# Side-chain swaps in a nanobody designed against ribosome-binding factor A

The starting design was a 114-residue nanobody, modelled across helices, strands and loops of ribosome-binding factor A from Aquificaceae.

Target sequence: MSRKRERLSEQIREIIAGFVVENAPPDVGVVSITRVDLTKDGSMARVYFTVLPEENAKRVKEFLEENKKALISRIRKLRIKTIPHLEFEEDKELKIMEKLWGEDGKV

Starting nanobody: QVQLVESGGGLVQAGGSLRLSCAASGSNFSIYVIGWYRQAPGKQRELVAAIQNERNKYYADSVKGRFTLSRDNAKNTVYLQMNSLKPEDTAVYYCNVNLNRLYWGQGTQVTVSS

This is the structural model for those sequences.
Amino acid sequence: MSRKRERLSEQIREIIAGFVVENAPPDVGVVSITRVDLTKDGSMARVYFTVLPEENAKRVKEFLEENKKALISRIRKLRIKTIPHLEFEEDKELKIMEKLWGEDGKV
Amino acid sequence: QVQLVESGGGLVQAGGSLRLSCAASGSNFSIYVIGWYRQAPGKQRELVAAIQNERNKYYADSVKGRFTLSRDNAKNTVYLQMNSLKPEDTAVYYCNVNLNRLYWGQGTQVTVSS
């Protein structure tokens, strides 16, 4: 179960990343979809992203929300029983960890 | 698992040019975000530039106007064209996938002499 959920999470991440590459307009910036956290029952997927420049995070969230139906349509091609609701968030935890490591060098 | 190979580094006079390559193995290259970072002696590794596609690119202020990214999906390669090089551009240059700062290859050395 944990491996199946990990594989599905990675498949969803790749689908969303591919959509962003194909469809994001220039004003969105450079977006990396960093991870997807899928709930145990598969009903919710939290999609985390980073963006350059960092101030574009709100615009990225708007872009993803505007295209949620298209993203879900692509996810349906995985032929899974439960299609998750999508929530989009900036990956602030990764930014905090990277800031601590970058300031002090590697420990 | 994606494997990346940096190449194109070398010794160049100030004002000169170099083109770095980041070649990837495997499928799905078209969905990769490729970032270039650099690390000079005694300094922290810094982001230089990143490319998602031809419409969405990012350049650090220190290189904007001098460095240009492009990608050739048929060759699974991203190029960093570095023009008007300065001694402060001297560093080891690294590419990575999806801006993942936890994993680094060996990089390619760029040395700019005055």

Numbering is sequential along each chain, rather than by an antibody scheme. All structures and binding outcomes were computed, and none was measured.

In CDR1, binder Ile31 lay against target Glu14 and Gly18. In CDR2, binder Gln52, Asn53 and Asn56 hydrogen-bonded to the target backbone at Val31, Val21 and Pro25/Gly29, respectively. Binder Leu47, Tyr58 and Leu99 gathered around target Leu52. In CDR3, binder Asn98 made a backbone hydrogen bond with target Ser32, and binder Arg101 formed a salt bridge with target Glu98.

## Trial 1: N28G and L99D

The predicted effect of N28G with L99D on binding, judged against the running best, was neutral. Binder Asn28 had only grazed target Glu14, and glycine made no lasting contact. Binder residue 99 left target Leu52 for Thr34, suggesting that its hydrophobic contact was dispensable. The starting design was retained.

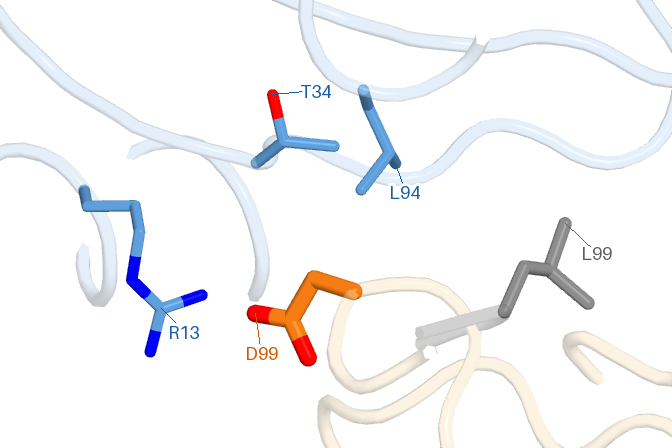
L99D near target Arg13, Thr34 and Leu94, with the old binder laid onto the new pose; old side chains are gray, new ones orange and target residues blue. Here and below, any dashes link polar atoms that lie close in one sampled model; the text goes by what most predictions agree on, which may be fewer bonds.

## Trial 2: Y58R

The binder carrying Y58R was predicted to underperform the running best. Arginine kept the tyrosine's contacts with target Leu52 and Pro53 and added Val30, but binder Asn56 lost its bond to target Pro25. A charge probably suited this nonpolar patch poorly, and the swap was dropped.

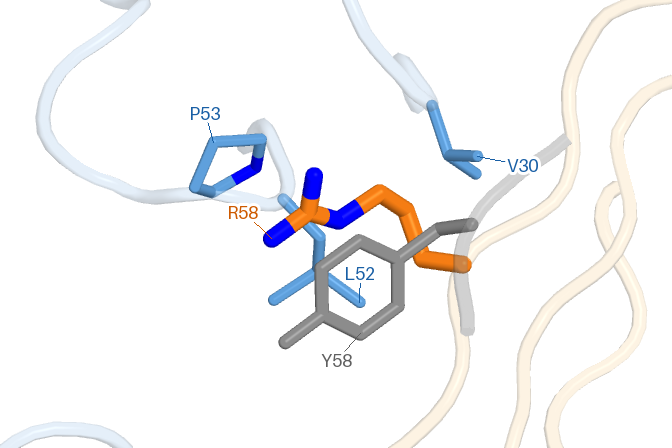
Y58R beside target Val30, Leu52 and Pro53.

## Trial 3: L99G

L99G gave no appreciable change from the running best in predicted binding. Glycine gave up target Leu52 and only brushed Thr34 and Leu94, while binder Arg55 gained a bond to the target Val21 backbone. The leucine again appeared dispensable, but the running best stood.

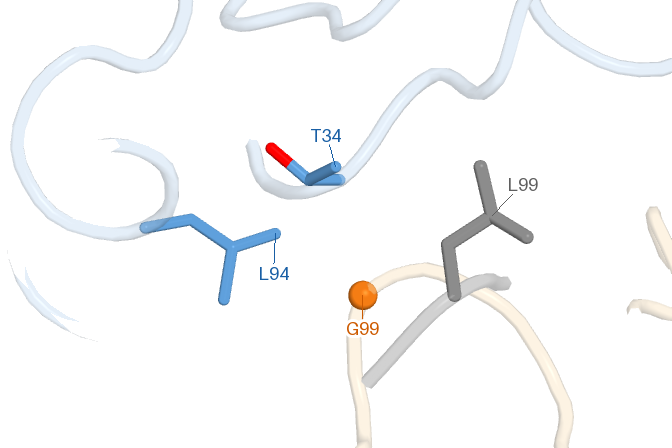
L99G near target Thr34 and Leu94, with the old binder laid onto the new pose.

## Trial 4: N53R and N56D

The effect of N53R with N56D was a large reduction in predicted binding. Binder Arg53 kept the bond to the target Val21 backbone and added Ala24, but binder Asp56 lost the bonds to target Pro25 and Gly29, and the pose shifted. Aspartate cannot donate hydrogen bonds to carbonyls as asparagine does, a plausible cause, although the swaps were not separated. Both were discarded.

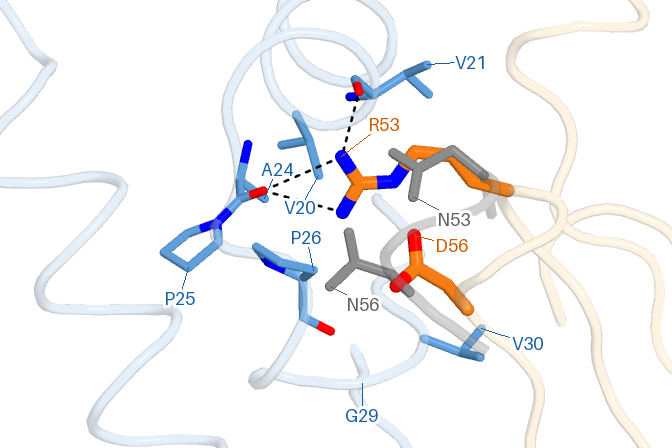
N53R and N56D near target Val21, Ala24, Pro25 and Gly29.

## Trial 5: Q52R

With Q52R, the binder was predicted to fall far short of the running best. Glutamine had rested on target Val21 and bonded to the Val31 backbone, whereas the variant could not be placed reliably. Arginine may have been too large for this site, and was not kept.

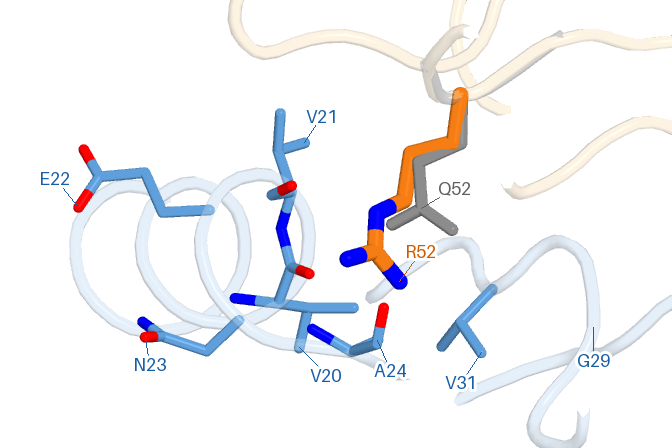
Q52R near target Val20, Val21 and Val31, with the variant laid onto the earlier design's pose.

## Trial 6: I31Y and N53V

I31Y with N53V was a predicted regression from the running best. Binder residue 31 kept target Gly18 but exchanged Glu14 for Val21. Binder Val53, lacking a polar side chain, lost the bond to the target Val21 backbone, although binder Arg55 gained one. Either swap could have been responsible, and neither was retained.

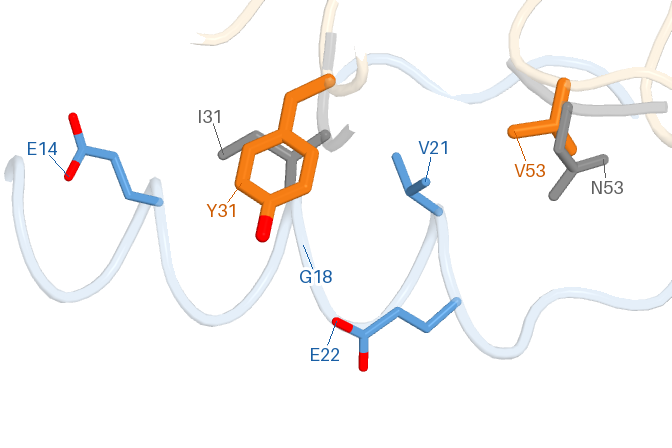
I31Y and N53V beside target Glu14, Gly18, Val21 and Glu22.

## Trial 7: N100G

The predicted effect of N100G on binding was an improvement. Binder Asn100 had made no persistent contact, whereas glycine formed a backbone-to-backbone hydrogen bond with target Thr34, perhaps because its flexibility let CDR3 approach the strand. The pose shifted, bringing framework Arg45 onto target Trp101, and binder Gln52 traded packing on target Val21 for a bond to the Val20 backbone. This became the running best.

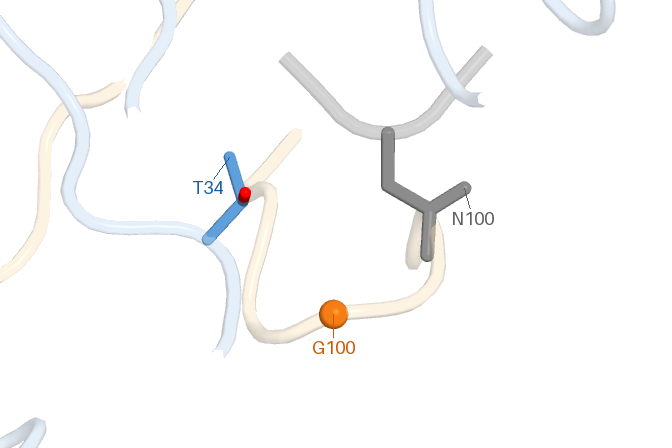
N100G beside target Thr34, with the old binder laid onto the new pose.

## Trial 8: N98F

Carrying N98F, the binder underperformed the running best in predicted binding. Binder residue 98 moved from target Thr34 and Leu94 to Ser32 and Leu52, and binder Gly100 lost its backbone bond. The rigid ring may have displaced CDR3 from the strand. The swap was dropped.

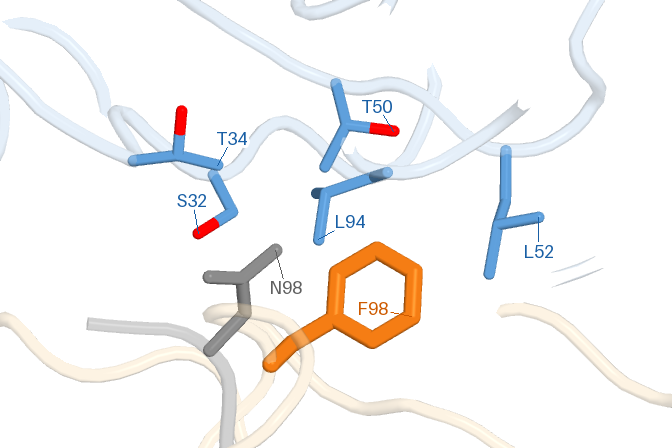
N98F among target Ser32, Thr34, Thr50, Leu52 and Leu94.

## Trial 9: Y58R

Y58R, now on the Gly100 background, was a large predicted regression. Arginine again added target Val30 to the tyrosine's partners, Leu52 and Pro53. However, binder Arg45, Arg55 and Asn56 lost contacts with target Trp101, Ala24 and Pro25, respectively, suggesting a disturbance well beyond this patch. Tyrosine stayed.

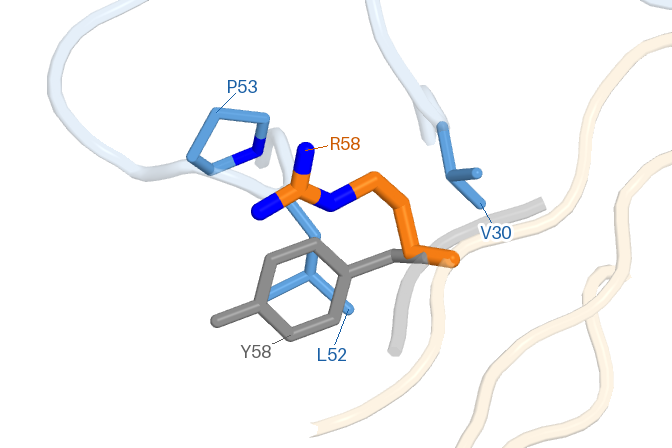
Y58R against target Val30, Leu52 and Pro53.

## Trial 10: Q52F

Judged against the running best, Q52F greatly reduced predicted binding. Phenylalanine lay against target Val20, Val21 and Val30 but gave up glutamine's bonds to the Val20 and Val31 backbone. Binder Arg55 also lost bonds to target Val21 and Glu22. The ring was probably too bulky, and was rejected.

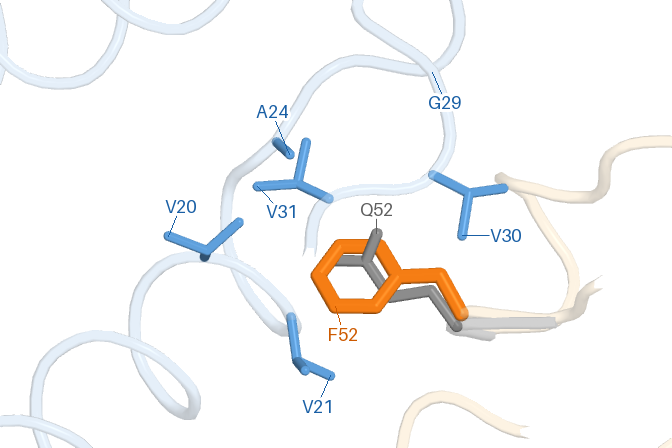
Q52F among target Val20, Val21, Val30 and Val31.

## Trial 11: Q52L and N98R

The binder with Q52L and N98R was predicted to outperform the running best. Leucine replaced glutamine's backbone bonds with packing against target Val20, Val21 and Val30. Binder Arg98 left target Thr34, lay along Ser32, Thr50 and Leu94, and formed a salt bridge with target Glu98. Compact hydrophobic packing and charge pairing could each have helped, and both swaps were carried forward.

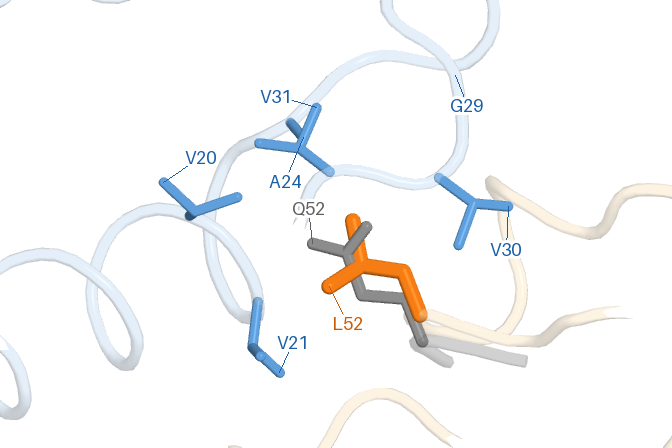
Q52L among target Val20, Val21, Val30 and Val31.

## Trial 12: V33L

V33L brought a steep predicted decline from the running best. Binder Val33 in CDR1 had sat on target Ser32, whereas leucine reached Val30 and Leu52. The pose shifted, and binder Asn28 and Ile31 lost target Glu14, with Ile31 also leaving target Ala17. The larger side chain probably levered CDR1 off the helix, and valine was retained.

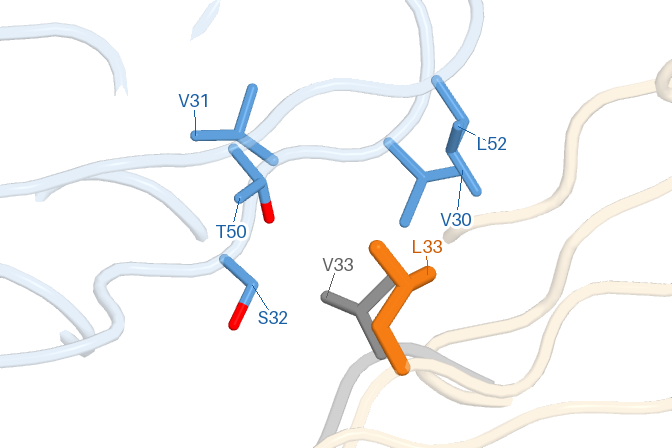
V33L near target Val30, Ser32 and Leu52.

## Trial 13: Y58V and L102P

The combined effect of Y58V and L102P was a predicted improvement in binding. Binder residue 58 kept target Leu52 and exchanged Pro53 for Val30, remaining on nonpolar surface. Binder Pro102 added target Met97 to the leucine's partners, Leu94 and Glu98, and may have stiffened CDR3. Binder Arg45 also gained a bond to the target Glu98 backbone. The pair entered the running best, with their separate contributions unresolved.

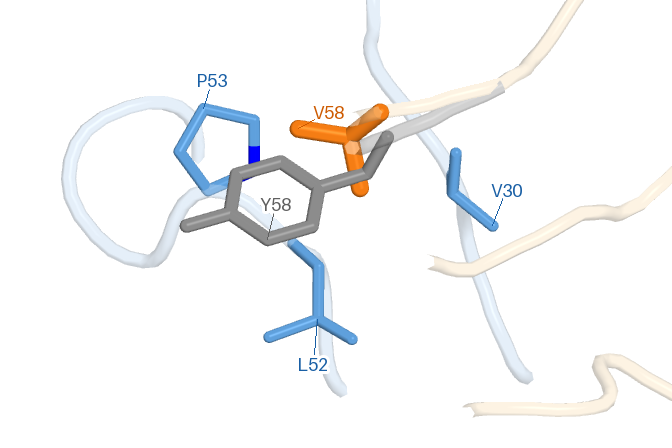
Y58V beside target Val30, Leu52 and Pro53.

## Trial 14: L52Q

With the reversion L52Q, the binder roughly matched the running best in predicted binding. Glutamine exchanged leucine's contact with target Val21 for packing on Val30 and a bond to the Val31 backbone. This suggested that either medium-sized residue served, and that N98R had supplied much of the gain in trial 11. Leucine stayed.

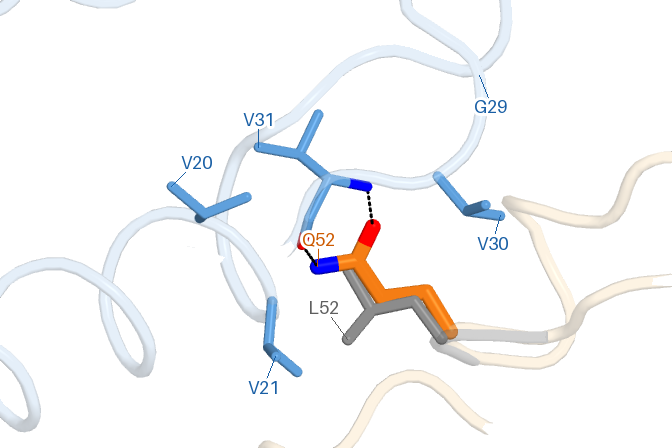
L52Q among target Val20, Val21, Val30 and Val31.

## Trial 15: L99S

L99S was a regression from the running best in predicted binding. Binder Leu99 had only skimmed target Arg13, Thr34 and Leu94. Serine hydrogen-bonded to target Arg13, but binder Arg45 lost target Glu98 and Trp101. The local contacts did not explain the decline, particularly as aspartate and glycine had been tolerated in the starting design. The swap was dropped.

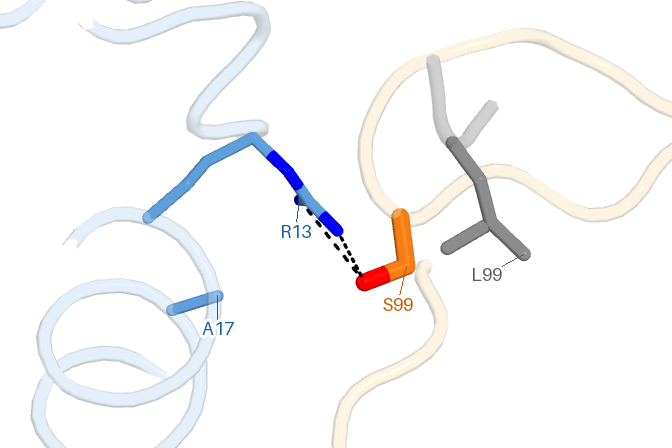
L99S near target Arg13 and Ala17, with the old binder laid onto the new pose.

## Trial 16: R98V and G100L

The predicted effect of R98V with G100L was a reduction in binding. Valine lost arginine's hydrogen bond to target Thr50 and salt bridge with target Glu98, barely reaching Ser32 and Leu52. Binder Leu100 touched target Thr34 without glycine's backbone bond, and the pose shifted. Either loss could have accounted for the result, and neither swap was kept.

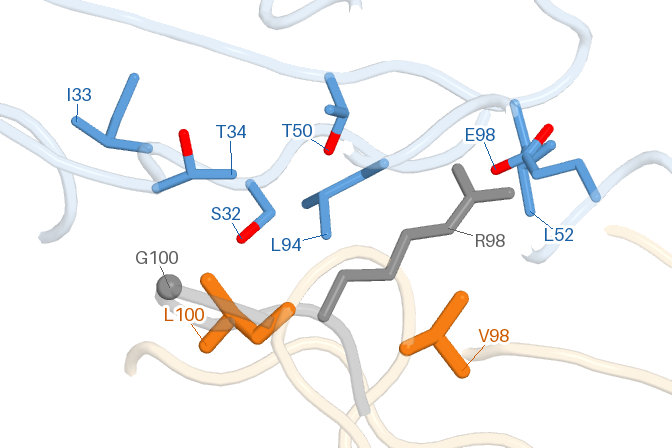
R98V and G100L near target Ser32, Thr34, Thr50 and Glu98.

## Trial 17: N28D and V33I

Bearing N28D and V33I, the binder was predicted to perform far below the running best. Binder Asp28 lost asparagine's hydrogen bond to target Glu14, plausibly through charge repulsion. Binder Ile33 added target Val31 to valine's partners, Val30 and Ser32, but may have crowded the strand. The causes were not separated, and both swaps were discarded.

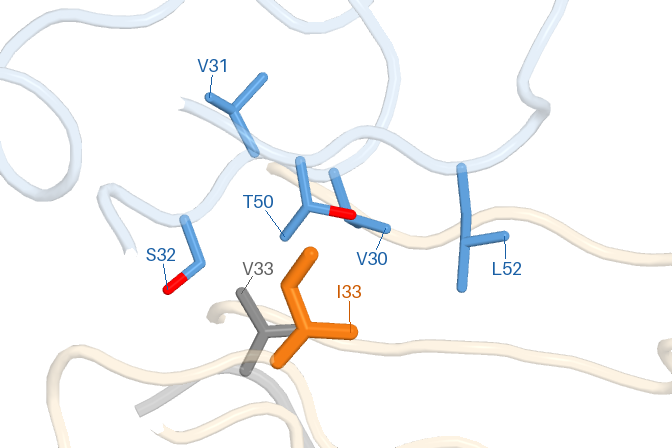
V33I beside target Val30, Val31 and Ser32.

## The best design and what the predictions favored

The best design came from trial 13 and carried Q52L, Y58V, N98R, N100G and L102P. Its interface was modelled with confidence, and its predicted binding was far better than that of the start.

Final nanobody: QVQLVESGGGLVQAGGSLRLSCAASGSNFSIYVIGWYRQAPGKQRELVAAILNERNKVYADSVKGRFTLSRDNAKNTVYLQMNSLKPEDTAVYYCNVRLGRPYWGQGTQVTVSS

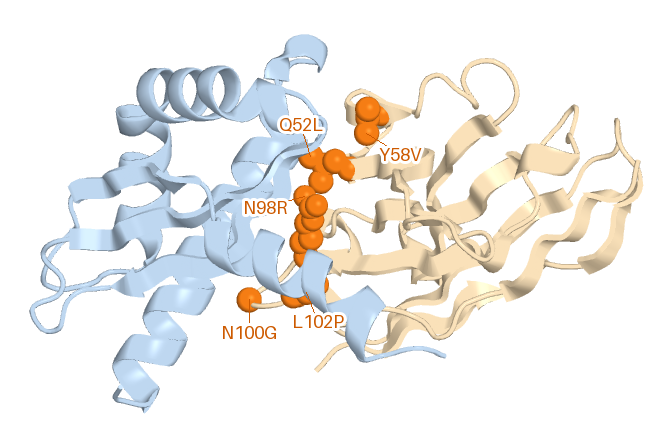
The final complex, with the target pale blue, the binder pale orange and side chains that differ from the start as orange spheres.

In CDR3, the predictions favored glycine at binder position 100, bonded to the target Thr34 backbone, and arginine at 98, reaching target Thr50 and Glu98. Binder Pro102 and framework Arg45, Tyr94 and Trp104 covered the target helix from Leu94 to Trp101.

In CDR2, they favored leucine or glutamine at 52 and an uncharged residue, valine or tyrosine, at 58 beside target Leu52. Hydrogen-bond donors at binder positions 53, 55 and 56 held the target backbone between Val21 and Gly29. In CDR1, they favored valine at 33, with Asn28 and Ile31 against target Glu14.

The predictions disfavored arginine at binder positions 52 and 58, phenylalanine at 52 and 98, leucine at 33 and serine at 99. Evidence from paired swaps also argued, less firmly, against isoleucine at 33 and aspartate at 28 or 56.